User: A histidine lies among the strands of this site on a gene transfer agent protein from Sphingomonadales. How does my nanobody meet it?

Target: MSDFVDLFTPSQDAVIAKLKAGVPPALGSVHQHVKQDTQPPFVMVGSIDAANEGSKGAQAENMTVELHFVTRGPSRAPLMALMHAARVCLEGAALEADGIAFQRPIYLGATVSNAGADGVTYAGISTFEFIAEPA

Starting nanobody: QVQLVESGGGLVQPGGSLRLSCAASGFTISDYALTWVRQAPGKGPEWIATILLAGFFMYADSTKGRFTISRDNAKNTLYLQMTSLKPEDTALYYCARGLYQGGDKIYLGYRGPGTQVTVSS

Backbone model:
Amino acid sequence: MSDFVDLFTPSQDAVIAKLKAGVPPALGSVHQHVKQDTQPPFVMVGSIDAANEGSKGAQAENMTVELHFVTRGPSRAPLMALMHAARVCLEGAALEADGIAFQRPIYLGATVSNAGADGVTYAGISTFEFIAEPA
Amino acid sequence: QVQLVESGGGLVQPGGSLRLSCAASGFTISDYALTWVRQAPGKGPEWIATILLAGFFMYADSTKGRFTISRDNAKNTLYLQMTSLKPEDTALYYCARGLYQGGDKIYLGYRGPGTQVTVSS
């Protein structure tokens, strides 16, 4: 019936599931969306981008997922610990969603910042990619 | 169609200030991380600052509190306020949607053509 399958929602859900399973809650909460009042420490899914990797009749997309990290405190170490925990649980992980096949995520890189203007808020971004296709 | 257009560059003396603007069209800037990058002649791109979806900020060590990223969602415009400018800040400055950086690489999906900043006496 449909020629194209939504690969965004299952990719987001699969990444969130892995992060929730692998990131210790003491390091930070895991979110799809951050509400206006959500307090650090947290990791959230930022943008998801897809690039066509398929052929006629065989949908496949290279998904690029940004993760956004925020911590608050006297040093940057908790930010880096949270980012490391996310990487450990996601890089090379077997992502799962019904009706979707995933290649294992590749870690593309990350950036961390100095404290923000308040002197205590630290932020980071990391990026992963994987191919998704209907199974 | 996604488009980013920078403005506000120019010639400024050391110690001076400059505000760069990045007008976005084809998407809503509050839905994406937005980034300023610069590239000096003969060098690779250098990440400067990123504003995340929830309004949190990230800055490169090289600017040491001299640069401030901000956005105006009503005008769909990103800004970079630069102060205490130095000759080493001379570069083409451009804005981009998102940020990917692995090791010494910066990957930028959508970006503008850039605006030249020259810091010279």

Advisor: That histidine, target H68, lies against L52 and L53 of the nanobody's CDR2, numbering each chain sequentially. CDR3 reaches target D49, E66 and the strand around T111. Every structure and binding outcome here is computed, with nothing measured.

User: What does L52F/Q101L do to the nanobody?

Advisor: This variant is predicted to bind far more weakly. In the baseline, L52 rests on target H68, while CDR3's Q101 hydrogen-bonds to target A110 and T111. The variant has no reliable pose, and the two mutations' effects cannot be separated here.

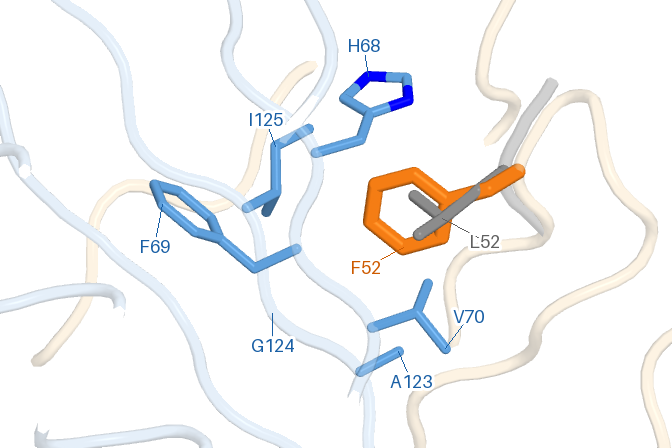
L52F overlaid on the earlier pose, with the old side chain gray, the new one orange and target residues, including H68 and I125, blue. Each close-up shows one of several predicted models, with close polar atoms joined by dashes; only those that persist from model to model count as bonds in the text.

User: And L99H, in CDR3?

Advisor: It is predicted to be neutral, so the baseline stays. Histidine keeps the backbone hydrogen bond to target E66, but loses the one to T127 and leucine's packing on T111 and I125. A new contact between binder A54 and target V34 may compensate.

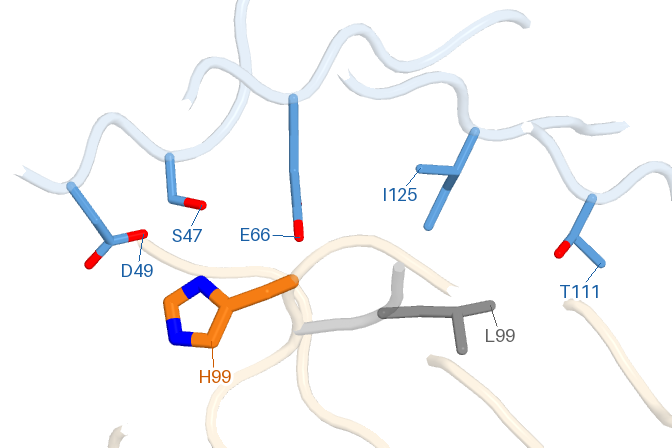
L99H beside target E66, T111 and I125.

User: What about F56H, in CDR2?

Advisor: Expect a much weaker binder. Phenylalanine sits against target F42, V70 and T121, a largely hydrophobic patch that probably suits polar histidine poorly. No dependable pose emerges.

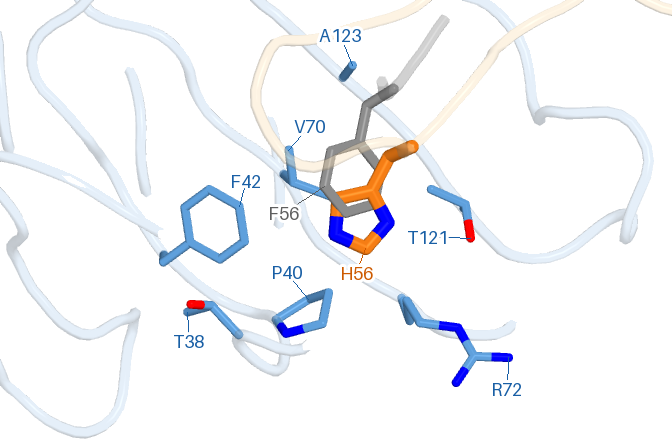
F56H near target F42, V70 and T121.

User: How does M58Y, also in CDR2, fare?

Advisor: It is predicted to destabilize the complex greatly. Methionine lies across two target strands, at T111 to S113 and A123 to I125. A rigid ring may not fit where that flexible chain does, though the variant's placement is uncertain.

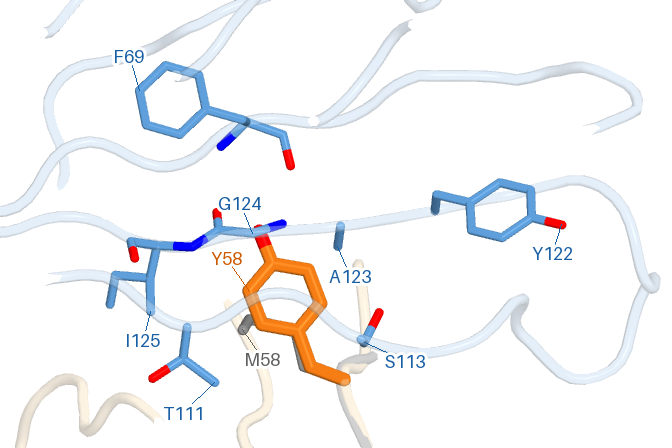
M58Y overlaid on the earlier pose, near target T111, S113, A123 and I125.

User: And M58W?

Advisor: This too is far less likely to bind, by the model, and has no trustworthy pose. Tryptophan is hydrophobic but bulky, which supports the idea that room against those strands is limited.

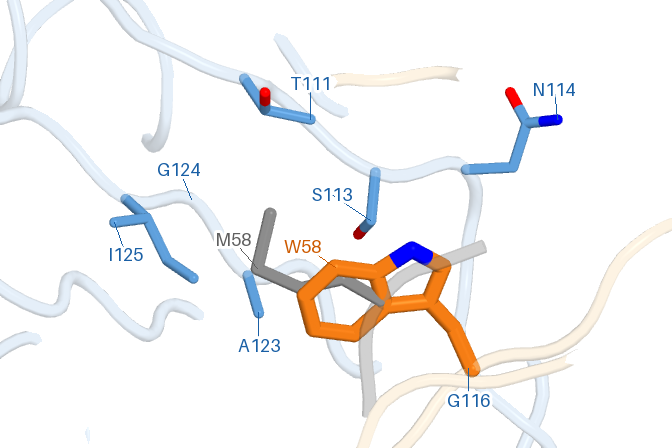
M58W beside target T111, S113 and I125.

User: What happens with Y100E, in CDR3?

Advisor: It is predicted to bind more weakly. Tyrosine leans on target L108 and T127, and a charge is plausibly unwelcome against that leucine. Glutamate's own contacts cannot be assigned reliably.

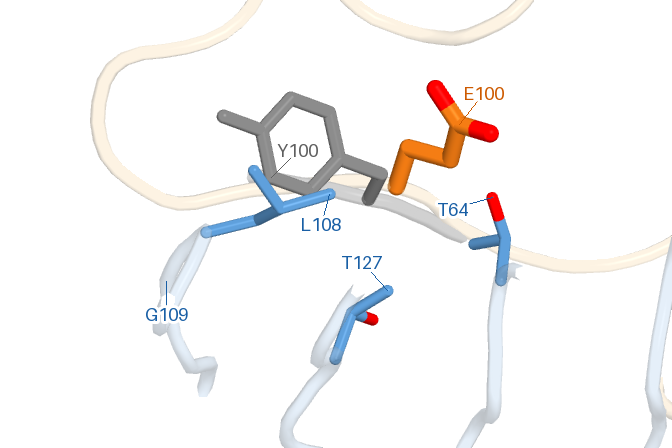
Y100E near target L108, G109 and T127.

User: How about F56M?

Advisor: The mutation is predicted to be strongly deleterious, leaving the pose unresolved. Methionine is nonpolar, so hydrophobicity alone seems insufficient at target F42 and V70. Phenylalanine's flat ring may matter too.

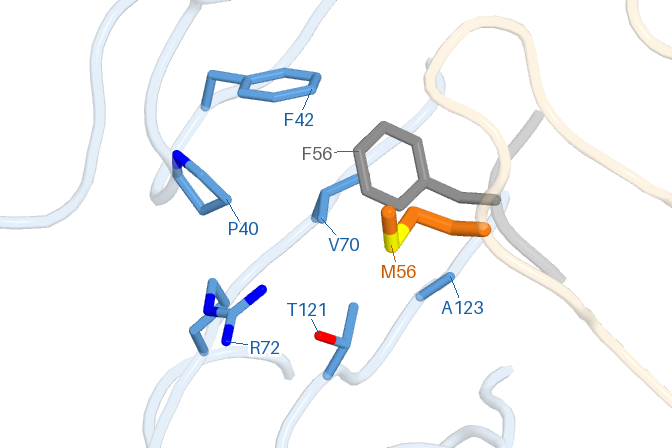
F56M beside target F42, V70 and T121.

User: What does G102D do, in CDR3?

Advisor: It is predicted to bind more tightly and becomes the baseline. Like glycine, aspartate only grazes target L108, and binder L53 loses its packing on target H68. These contacts do not explain the gain.

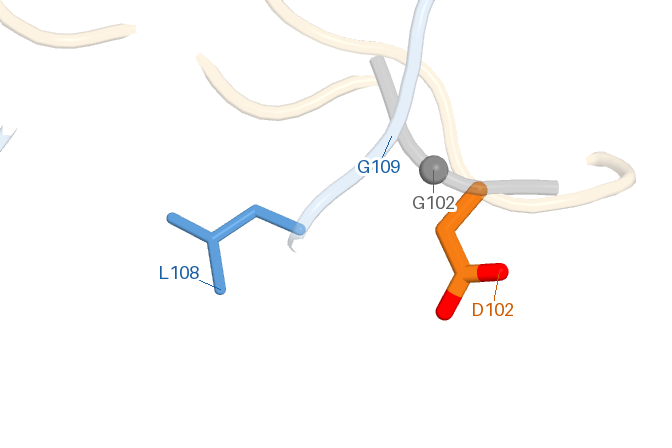
G102D near target L108 and G109.

User: With that carried forward, what about Q101L?

Advisor: A far weaker binder is expected, with no clear pose. Glutamine pairs its backbone with that of target A110 and hydrogen-bonds to T111. Leucine's side chain cannot hydrogen-bond, a likely cause. This mutation could also account for the L52F/Q101L result, leaving L52F unjudged.

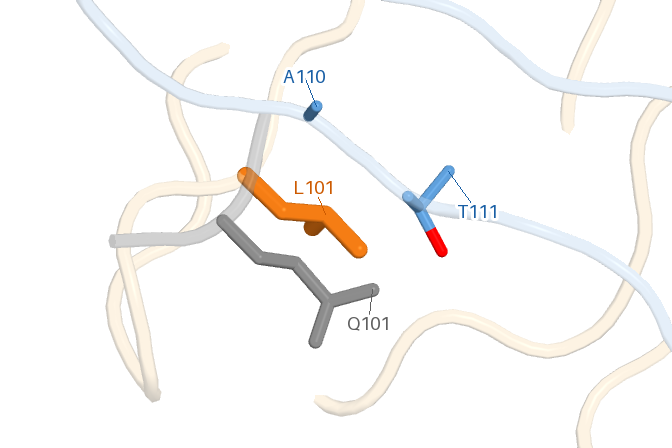
Q101L beside target A110 and T111.

User: And Y100D?

Advisor: It is predicted to destabilize the complex severely. The baseline tyrosine covers target L108, G109 and T127, whereas the variant cannot be placed with confidence. As with glutamate, a carboxylate seems ill suited here.

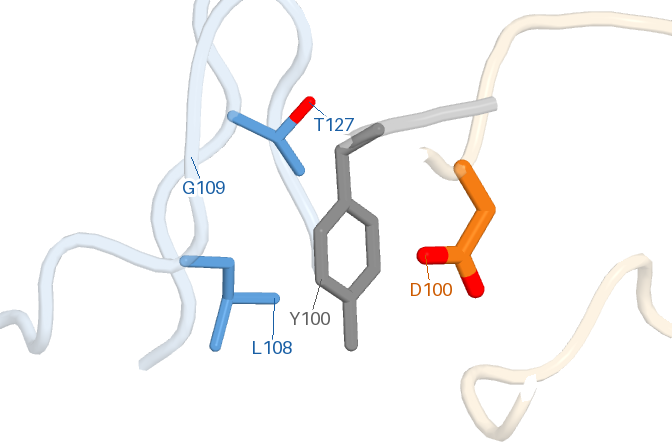
Y100D near target L108, G109 and T127.

User: What of Y100S?

Advisor: The model makes it less likely to bind. Serine only brushes target L108 and T127, and is probably too small to replace the ring's packing.

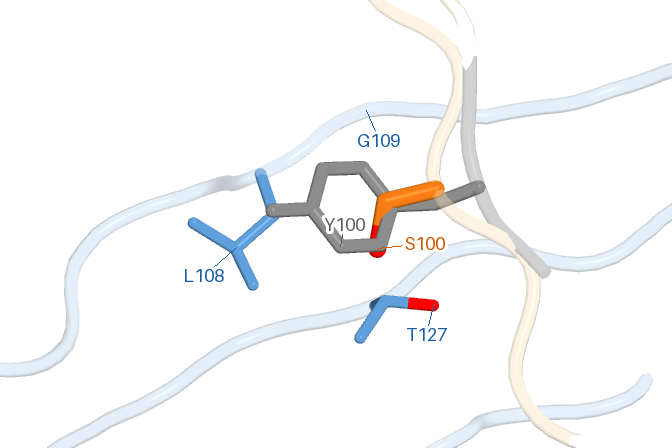
Y100S beside target L108, G109 and T127.

User: How does F56Y/Q101T compare?

Advisor: It is predicted to bind much more weakly. Tyrosine still meets target F42, V70 and T121, but loses the baseline's contact with P40. Threonine keeps the backbone pairing with target A110 and trades the T111 hydrogen bond for another to A110's backbone. Either the ring's added hydroxyl or threonine's shorter reach could be responsible.

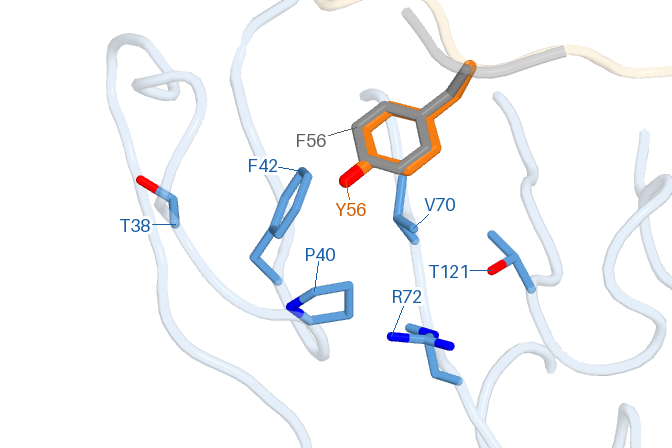
F56Y near target P40, F42, V70 and T121.

User: And F57P/Y100T?

Advisor: The pair is predicted to stabilize the complex, and both join the baseline. In CDR2, proline only skims target S113 and A123, as phenylalanine does. Threonine gives up target G109 but packs against L108 and T127, adding a hydrogen bond to T127. Binder L53 also gains a backbone hydrogen bond to target H68, and binder L99 regains packing on target I125. Threonine's methyl and hydroxyl may suit this mixed surface, and proline may stiffen CDR2, but neither mutation can take the credit alone.

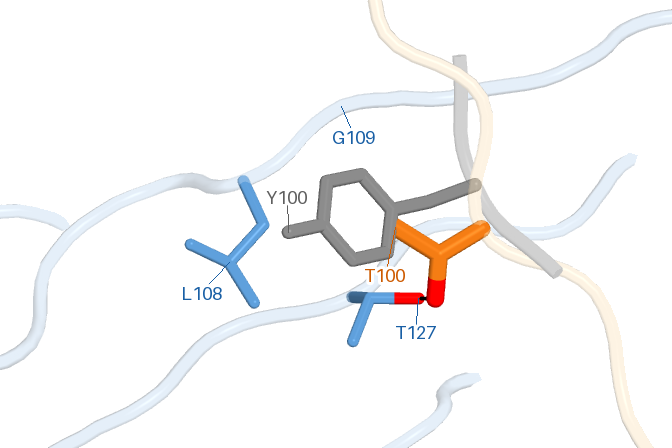
Y100T beside target L108, G109 and T127.

User: What about L52I?

Advisor: It is expected to be a weaker binder. Both isomers contact target H68 and I125. Binder L53 picks up packing on H68, but binder T100 loses its hydrogen bond to target T127, so branching nearer the backbone may shift the wider fit.

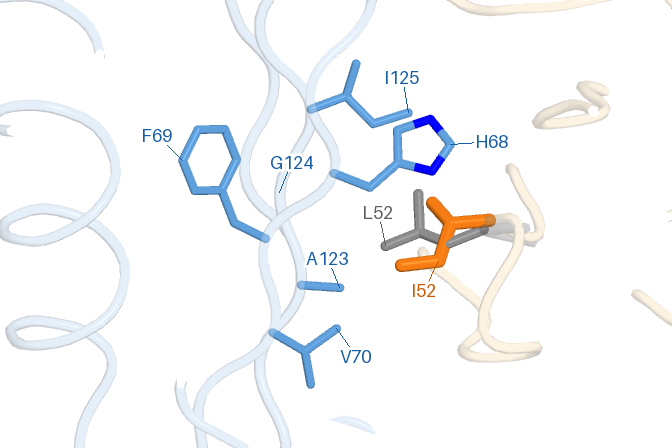
L52I near target H68, V70 and I125.

User: How does L99Y fare?

Advisor: It is predicted to be highly deleterious. Leucine nestles against target T111 and I125, with a backbone hydrogen bond to E66, while tyrosine yields no credible pose. Since histidine is tolerated in the starting design, tyrosine's greater size may be the trouble.

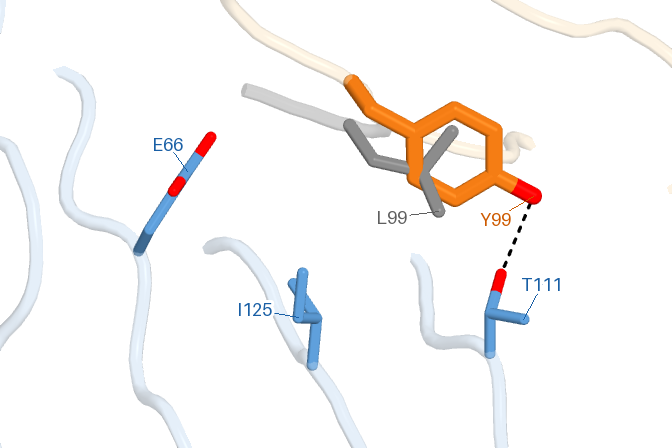
L99Y beside target E66, T111 and I125.

User: And L53A?

Advisor: This variant is expected to be a stronger binder and becomes the baseline. Alanine drops leucine's contact with target G46 but keeps the backbone hydrogen bond to H68. A small side chain perhaps lets the loop settle more easily, though no new contact shows this.

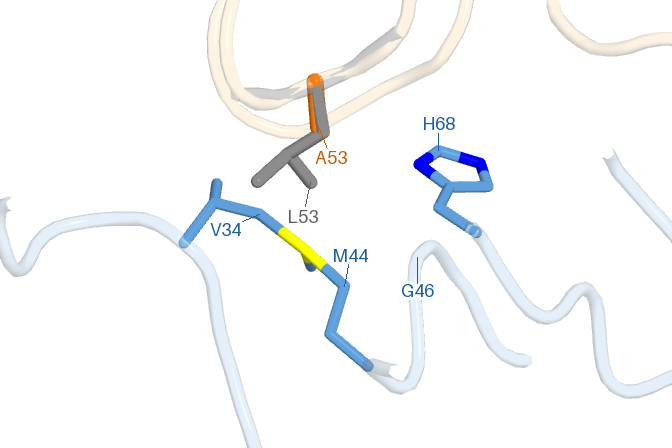
L53A near target V34, M44, G46 and H68.

User: What does Q101E do?

Advisor: By the model, it is far less likely to bind. Glutamate retains the hydrogen bonds to target A110 and T111 and even adds packing on T111, so the contacts do not explain the drop. Partly burying a charge may be the cost.

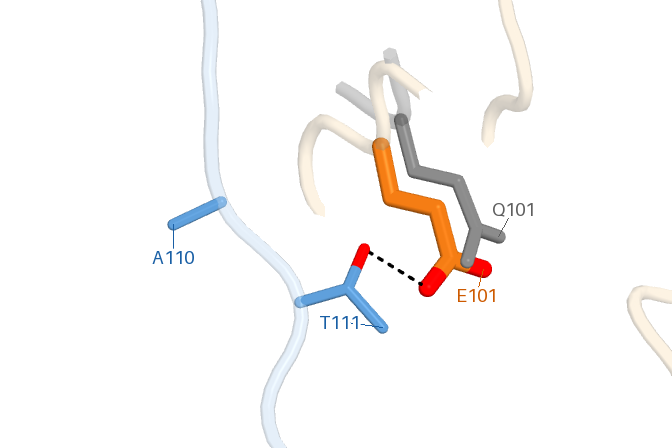
Q101E beside target A110 and T111.

User: Which design comes out best, and what does this target want?

Advisor: The best carries L53A/F57P/Y100T/G102D and is predicted to bind far more tightly than the start, with a confidently modelled interface.

Its sequence: QVQLVESGGGLVQPGGSLRLSCAASGFTISDYALTWVRQAPGKGPEWIATILAAGFPMYADSTKGRFTISRDNAKNTLYLQMTSLKPEDTALYYCARGLTQDGDKIYLGYRGPGTQVTVSS

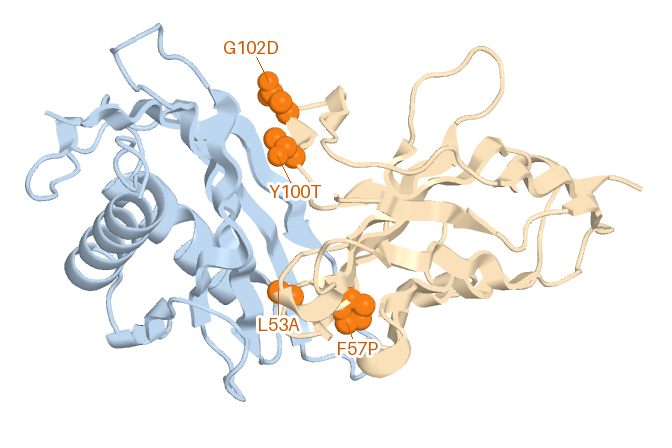
The whole final complex, with the target pale blue, the binder pale orange and side chains that differ from the start as orange spheres.

The predictions favor close nonpolar packing from CDR2: phenylalanine at 56 against target F42 and V70, flexible methionine at 58 across the strands, and leucine at 52 on target H68 and I125. Alanine is preferred to leucine at 53, where the hydrogen bond uses the backbone.

In CDR3, they favor neutral glutamine at 101 for target A110 and T111, a medium-sized residue such as leucine at 99, and aspartate over glycine at 102. Threonine at 100 is favored together with proline at 57 in CDR2.

Around these, binder R97 forms a salt bridge with target D49, binder Y32 and W47 rest on target S47 and T111, and binder D61 and K64 hydrogen-bond to target N114 and A115. No variant tests those positions.

The predictions argue against large rings at 58 or 99, isoleucine at 52, acids or serine at 100, and replacing F56 or Q101, even with similar residues.